Client: The target is dihydroneopterin aldolase from Sphingomonadaceae. Its site spans a helix, neighbouring strands and loops.

Target sequence: MPLQLKAAADRRPAAAVEPRRIEMTQKIIVRDIRLAADIGVYAHEIGRLQALTVHVALQVLAQKSDRLADTIDYNVIVAHASALATQRIDLIETFAQRLALACLDHPPVLEVEVQVEKPGALANGMASAQVVMKAL

Starting minibinder: EDDDDRDDDDDFDEDEARELFRNSFNGTFNYYEREIRRARNREERRRLIRELERKLRGFMRYEEYAELAREFQRQVDRVKRRYGR

Predicted starting complex, target first:
């Protein structure tokens, strides 16, 4: 005899039995994407690839199952950054904006944060730009 | 001497530069090779191959990395032979 029985009767006390609702936000983070990029406006930078370090954080819809098809493949993020690296872009802010747009164009992505670091930009310190974009 | 001894380690050294250049190509190549493999029809596949070739030309602009760019060309040529029908 199957062990299925009284599943229908719910006997929780009145108002205190309202099921707890759980909201989940989920981030996928890809750090330390290192690229040689065609970027920068100073004369010594033109015609010479510059090192960039790129970090991406995506706020995404929670996947429905334990399947890769139900989430974003983080290798796609690396591919977008890599494809931008050989386009002539003057400012790291613009690089970050374009990468954020490319990532946001994927359906489970609700919000994108991109940080681009340019380690050779300063004699002392690290220059970086950060962009946050949200799907409306 | 005729050697450039300004290979300063606190800058963008040559071995690191070559690695980063290869990383940039590998990211681009892996993306397009995957999309070419997944293409639903011949027309889409040929479009993706042309885009990959266009991206490769971007890498060919940098004379100091010509050896790597020739290696990248060979990788793209293999994709074209495998999927270019």
């Amino acid at each position: 005899m199957p062990l299925q029985l009284k599943a229908a009767a719910d006997r929780r006390p009145a108002a205190a039995v309202e099921p707890r609702r759980i909201e989940m936000t989920q981030k996928i983070i890809v750090r330390d994407i290192r690229l040689a990029a065609d970027i920068g406006v100073y004369a010594h930078e033109i015609g010479r690839l510059q090192a960039l370090t790129v970090h991406v954080a995506l706020q995404v819809l929670a996947q429905k199952s334990d399947r890769l098809a139900d989430t974003i493949d983080y290798n796609v993020i690396v591919a977008h950054a890599s494809a931008l690296a050989t386009q002539r872009i003057d400012l790291i802010e613009t690089f970050a904006q374009r990468l954020a747009l490319a990532c946001l164009d994927h359906p489970p992505v609700l919000e994108v944060e991109v940080q681009v670091e340019k380690p050779g930009a300063l004699a002392n310190g690290m220059a970086s730009a950060q962009v946050v974009m949200k799907a409306l | 001497e005729d050697d450039d001894d300004r290979d300063d380690d606190d800058d963008f050294d040559e071995d690191e530069a070559r690695e980063l250049f290869r990383n940039s190509f590998n990211g681009t190549f892996n993306y397009y090779e995957r999309e070419i493999r997944r293409a639903r029809n011949r027309e889409e596949r040929r479009r993706l191959i042309r885009e990959l070739e266009r991206k490769l030309r971007g890498f060919m602009r940098y004379e100091e990395y010509a050896e790597l760019a020739r290696e990248f060309q060979r990788q793209v040529d293999r994709v074209k032979r495998r999927y270019g029908r």

Consultant: Every structure and binding effect here is computed, with no experimental measurement behind it.

Client: Binder Ser24 hydrogen-bonds to the backbone of target Ala36. Is binding up, down or flat after changing serine 24 to leucine?

Consultant: Down, in the prediction, with no reliable bound arrangement. Leucine's side chain cannot make that hydrogen bond, which may be why.

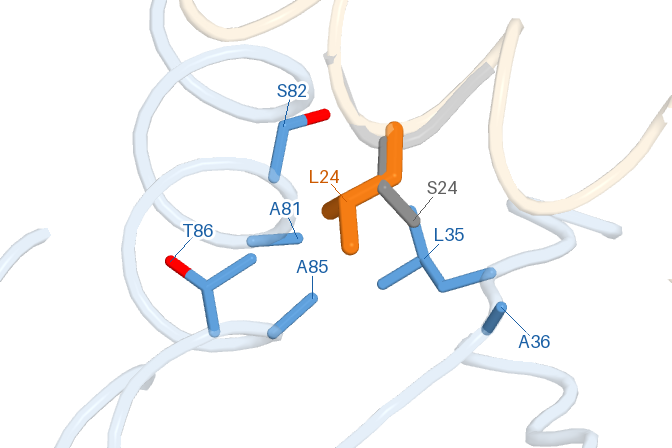
Serine 24 to leucine, overlaid on the earlier pose near target Ala36 and Ser82, with the old side chain gray, the new orange and target residues blue. Each close-up shows one of several predicted models, with close polar atoms joined by dashes; the text goes by what most predictions agree on, which may be fewer bonds.

Client: Binder Leu20 rests against target Arg34, Leu35, Ala36 and Ala51. Would changing leucine 20 to isoleucine strengthen binding?

Consultant: No, it is predicted to weaken, and the binder's placement becomes uncertain. Branching nearer the backbone may fit these strands poorly.

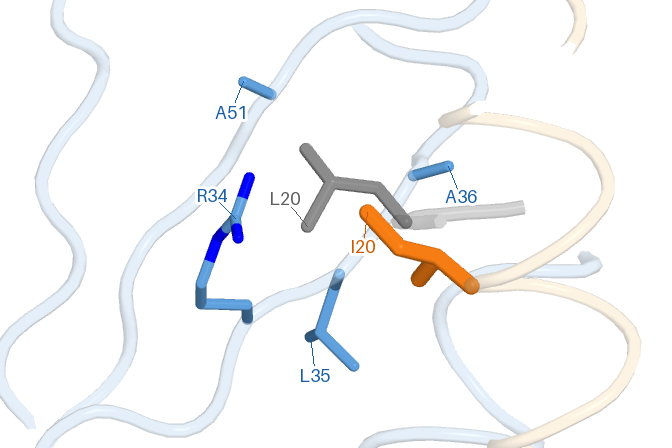
Leucine 20 to isoleucine, beside target Arg34, Leu35, Ala36 and Ala51.

Client: Binder Asp15 has no lasting contact, Leu20 covers the strands, and Lys55 grazes target Ala83. Aspartate 15 to arginine, leucine 20 to isoleucine and lysine 55 to glutamine: keep or toss?

Consultant: Toss; predicted binding worsens, with no dependable pose. Ile20 already hurts alone, so the others may be blameless.

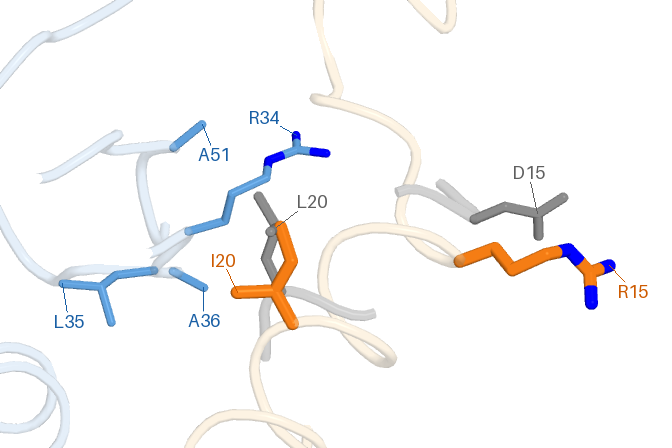
Leucine 20 to isoleucine and aspartate 15 to arginine, with target Arg34 and Ala36.

Client: Binder Leu20 and Ser24 meet target Ala36, while Gly27 brushes target Ala79 and Ser82. Does changing leucine 20 to methionine, serine 24 to leucine and glycine 27 to lysine undermine the current lead?

Consultant: Yes, modelled binding suffers and no clear pose emerges. Leu24 is a suspect, given its earlier result.

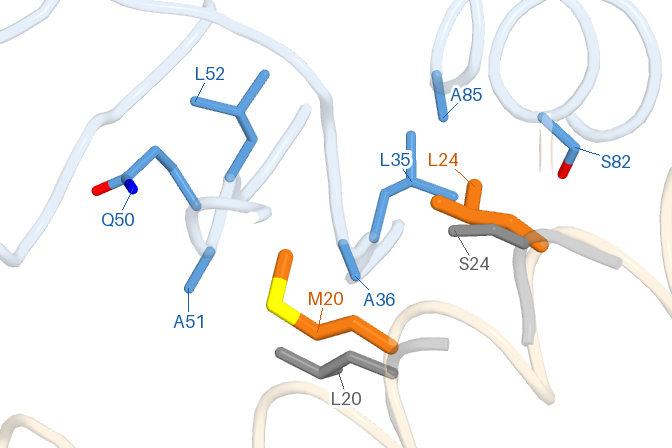
Leucine 20 to methionine and serine 24 to leucine, overlaid on the earlier pose near target Leu35 and Ala36.

Client: Binder Asp9 has no steady partner, and Thr28 skims target Ser82 and Ala83. How do aspartate 9 to tyrosine and threonine 28 to isoleucine alter recognition?

Consultant: Predicted recognition improves, making this the current lead. Ile28 nestles against target Ala79, Ser82 and Ala83, while Tyr9 finds no steady contact. A nonpolar side chain plausibly suits this alanine-rich helix, though neither edit is tested alone.

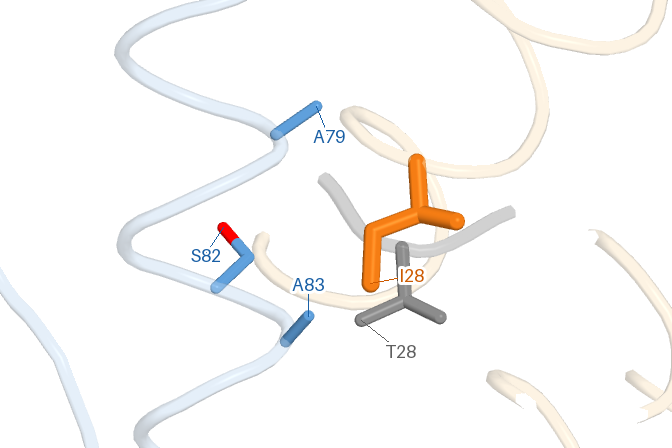
Threonine 28 to isoleucine, beside target Ala79, Ser82 and Ala83.

Client: Gly58, in the binder's third helix, just reaches target Thr86. Up, down or flat after glycine 58 to asparagine?

Consultant: Flat, by prediction, so Gly58 stays. Asn58 also only grazes Thr86. Binder Leu20 gains contact with target Ala51, but binder Phe12, Ser24 and Lys55 lose target Ala36, Ser82 and Ala83, respectively.

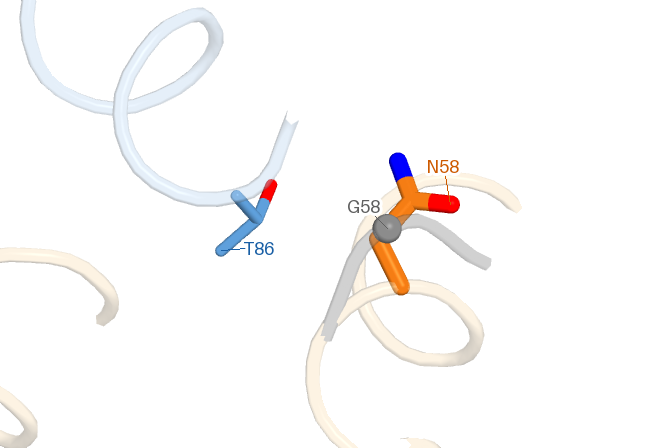
Glycine 58 to asparagine, beside target Thr86.

Client: Binder Phe21 leans on target Leu49. Would changing phenylalanine 21 to arginine strengthen binding?

Consultant: Yes, it is predicted to, and the edit carries forward. Arg21 lies against target Leu49 and Thr86, although binder Tyr62 loses its packing and backbone hydrogen bond with Thr86. Arginine's long stem and charged tip may suit this partly polar surface.

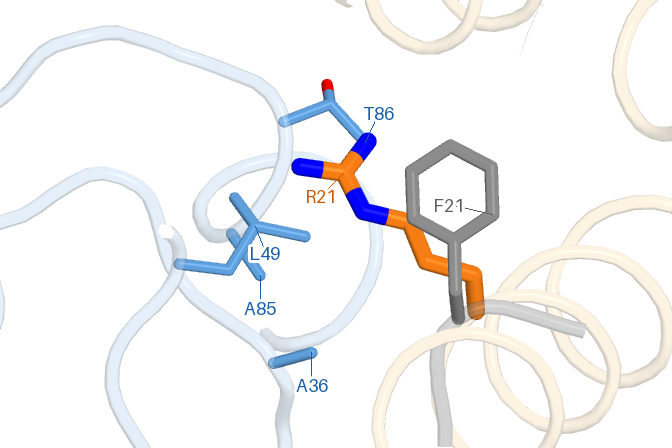
Phenylalanine 21 to arginine, beside target Leu49 and Thr86.

Client: Binder Asp11 lacks steady contact, Ile28 covers the target helix, and Phe59 meets target Thr86. Aspartate 11 to tryptophan, isoleucine 28 to asparagine and phenylalanine 59 to histidine: keep or toss?

Consultant: Toss; predicted binding worsens greatly, leaving no trustworthy pose. Making two nonpolar contacts more polar could explain it, but the effects cannot be separated.

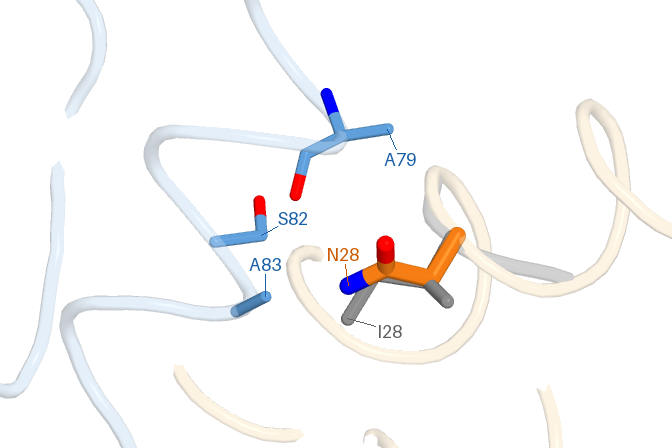
Isoleucine 28 to asparagine, overlaid on the earlier pose near target Ala79, Ser82 and Ala83.

Client: Binder Asp5 has no steady partner, Phe12 touches target Ala36, Leu49, Gln50 and Ala51, and Leu20 covers target Arg34 through Ala36. Does changing aspartate 5 to serine, phenylalanine 12 to histidine and leucine 20 to histidine undermine the current lead?

Consultant: Yes, severely in the prediction, and placement is unresolved. The histidines probably cover the strands less well than nonpolar side chains do.

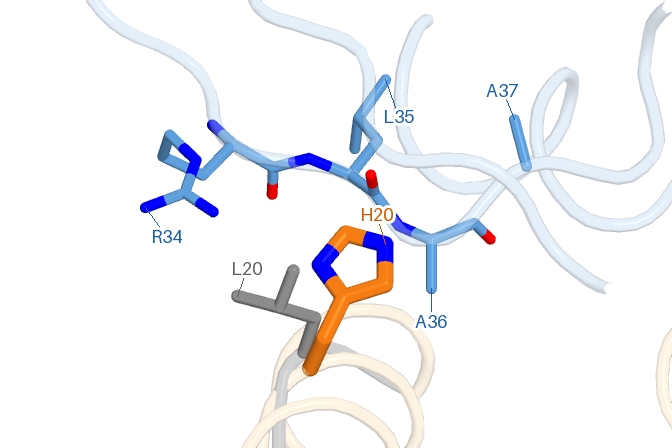
Leucine 20 to histidine, overlaid on the earlier pose near target Arg34, Leu35 and Ala36.

Client: Binder Gly58 still grazes target Thr86. How does glycine 58 to asparagine alter recognition now?

Consultant: Predicted recognition worsens sharply, although Asn58 now sits against Thr86. That contact does not explain the drop. The edit is neutral before Arg21 arrives, so context may matter.

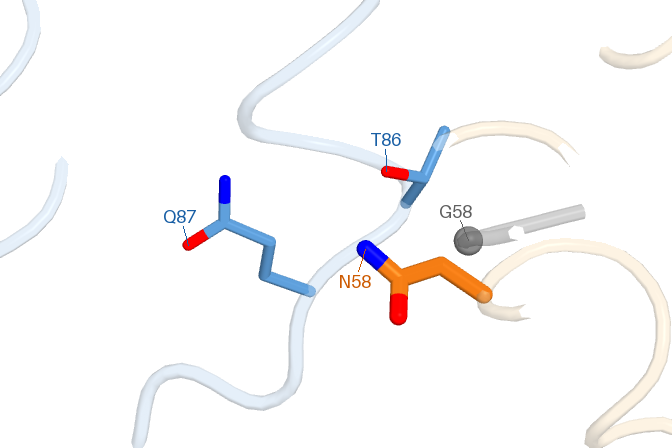
Glycine 58 to asparagine, beside target Thr86 and Gln87.

Client: Binder Arg6 has no stable contact, and Phe59 rests on target Thr86. Up, down or flat after arginine 6 to lysine and phenylalanine 59 to tyrosine?

Consultant: Far down, as computed, without a convincing pose. Tyrosine's hydroxyl may be awkward there, though this pair cannot establish that.

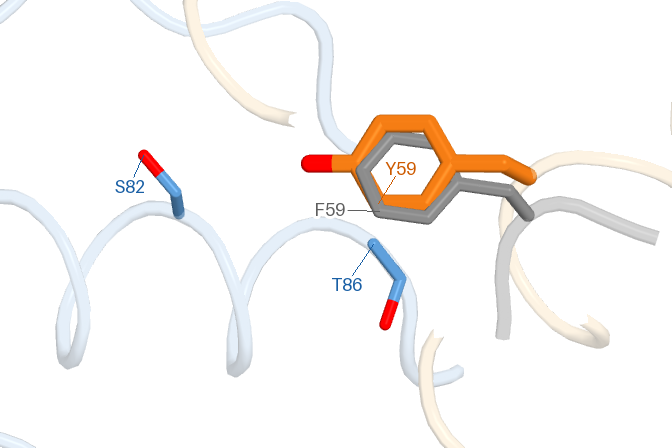
Phenylalanine 59 to tyrosine, beside target Ser82 and Thr86.

Client: Asp5, in the binder's first helix, has no regular target partner. Would changing aspartate 5 to histidine strengthen binding?

Consultant: No, expected binding stays about the same, presumably because His5 finds no partner either. Asp5 stays.

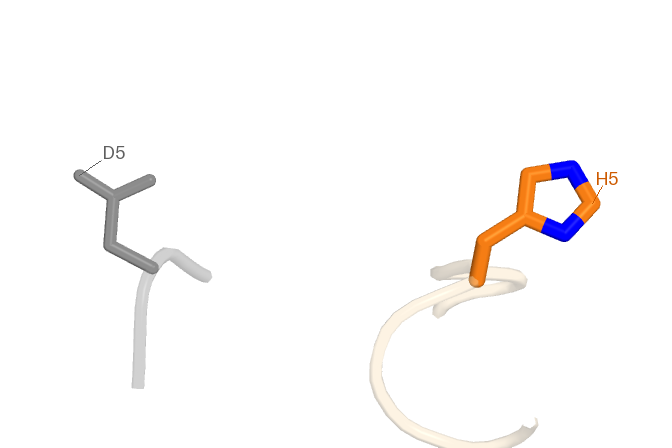
Aspartate 5 to histidine, with the old binder overlaid on the new pose and no target residue close enough to draw.

Client: Binder Ser24 now touches target Ser82, Lys55 meets target Ala83, and Ile36 lacks steady contact. Serine 24 to glutamine, isoleucine 36 to methionine and lysine 55 to glutamine: keep or toss?

Consultant: Keep all three; predicted binding improves. Gln24 contacts target Leu35 and Ser82 and hydrogen-bonds to the Ala36 backbone. Met36 has no steady partner, Gln55 brushes target Ala83 and Thr86, and binder Tyr31 loses target Ala79. Gln24 may help by bridging strand and helix with a polar tip that leucine lacks, but its contribution is not isolated.

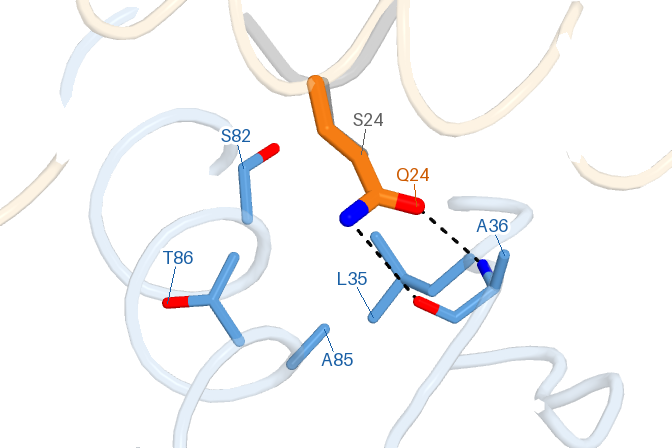
Serine 24 to glutamine, beside target Leu35, Ala36 and Ser82.

Client: Binder Gly27 lightly touches target Ala79. Does glycine 27 to alanine undermine the current lead?

Consultant: No, it builds on it in the prediction, and is kept. Ala27 skims target Val78, Ala79 and Ser82, and binder Tyr31 regains target Ala79. The methyl group may steady the binder's second helix while filling a little space.

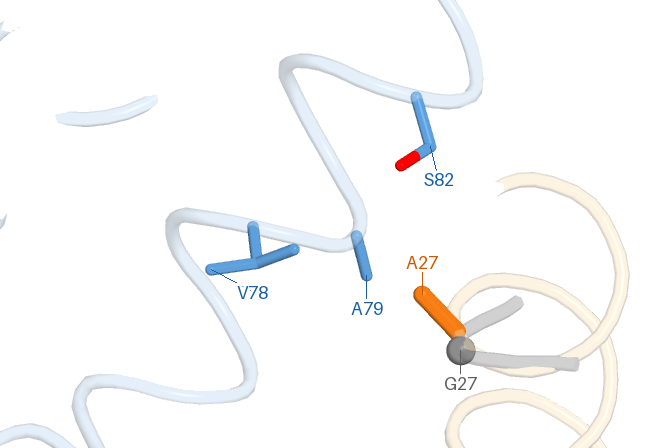
Glycine 27 to alanine, beside target Val78, Ala79 and Ser82.

Client: Binder Phe59 still lies against target Thr86. How does phenylalanine 59 to tyrosine alone alter recognition?

Consultant: Modelled recognition worsens, so Phe59 stays. Tyr59 keeps the same contact; perhaps its hydroxyl sheds water without gaining a partner.

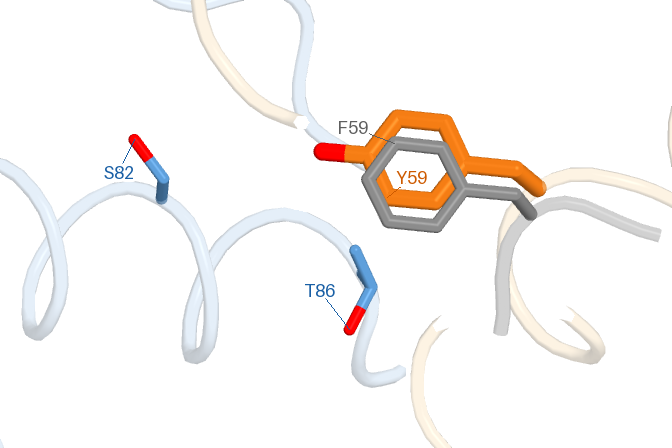
Phenylalanine 59 to tyrosine, near target Ser82 and Thr86.

Client: Binder loop residue Arg61 forms a salt bridge with target Asp38 and hydrogen-bonds to the target's Thr86 backbone. Up, down or flat after arginine 61 to lysine?

Consultant: Flat, as predicted binding goes, and Arg61 stays. Lys61 keeps only the salt bridge, suggesting that charge matters more than the hydrogen bond.

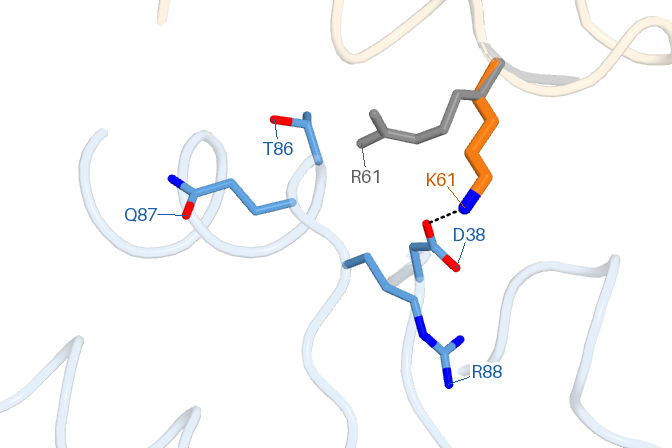
Arginine 61 to lysine, beside target Asp38 and Thr86.

Client: Binder loop residue Asp13 makes no lasting contact. Would changing aspartate 13 to threonine strengthen binding?

Consultant: No, computed binding is about the same, and the edit is dropped. Thr13 does not engage the target either.

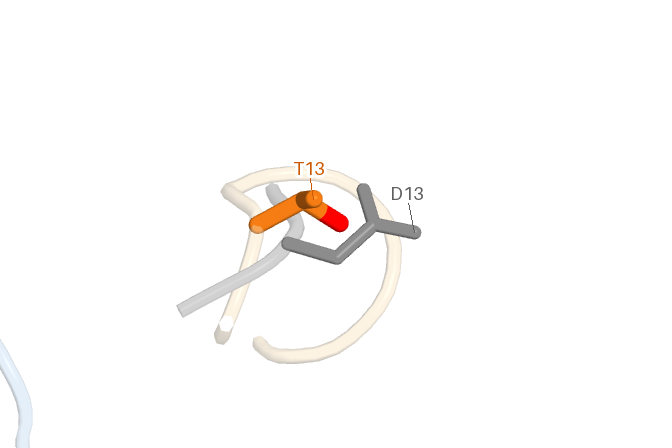
Aspartate 13 to threonine, with no target residue close enough to draw.

Client: Which design is best overall?

Consultant: The one carrying Tyr9, Arg21, Gln24, Ala27, Ile28, Met36 and Gln55. It is predicted to bind far better than the start, with a confidently modelled interface.

Final sequence: EDDDDRDDYDDFDEDEARELRRNQFNAIFNYYEREMRRARNREERRRLIRELERQLRGFMRYEEYAELAREFQRQVDRVKRRYGR

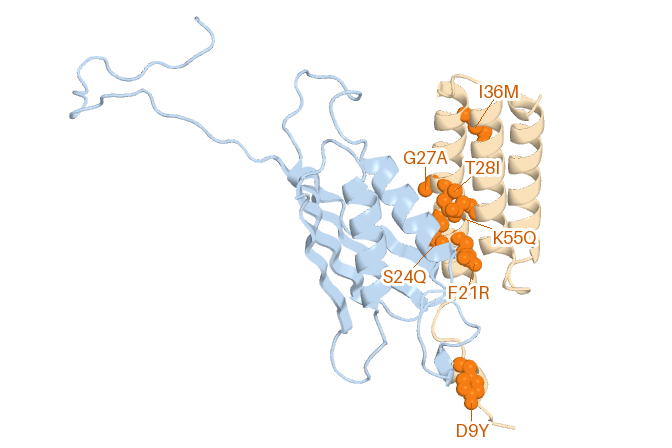
The final complex, with the target pale blue, the binder pale orange and side chains that differ from the start as orange spheres.

Client: What does this target want from a binder?

Consultant: The predictions favor nonpolar binder residues Phe12 and Leu20 over the strands, Arg21 against target Leu49, and Gln24 reaching the target's Ala36 backbone. Along the target helix, they favor small Ala27, hydrophobic Ile28 and aromatic Tyr31, with binder Phe59 and Gln55 meeting target Thr86. A positive charge at binder position 61 pairs with target Asp38, which binder Tyr62 also hydrogen-bonds, while binder Tyr62 and Tyr65 cover target Leu49.

In the binder, they argue against isoleucine at 20, leucine at 24, tyrosine at 59, asparagine at 58 alongside Arg21, and combined edits that make the nonpolar contacts polar.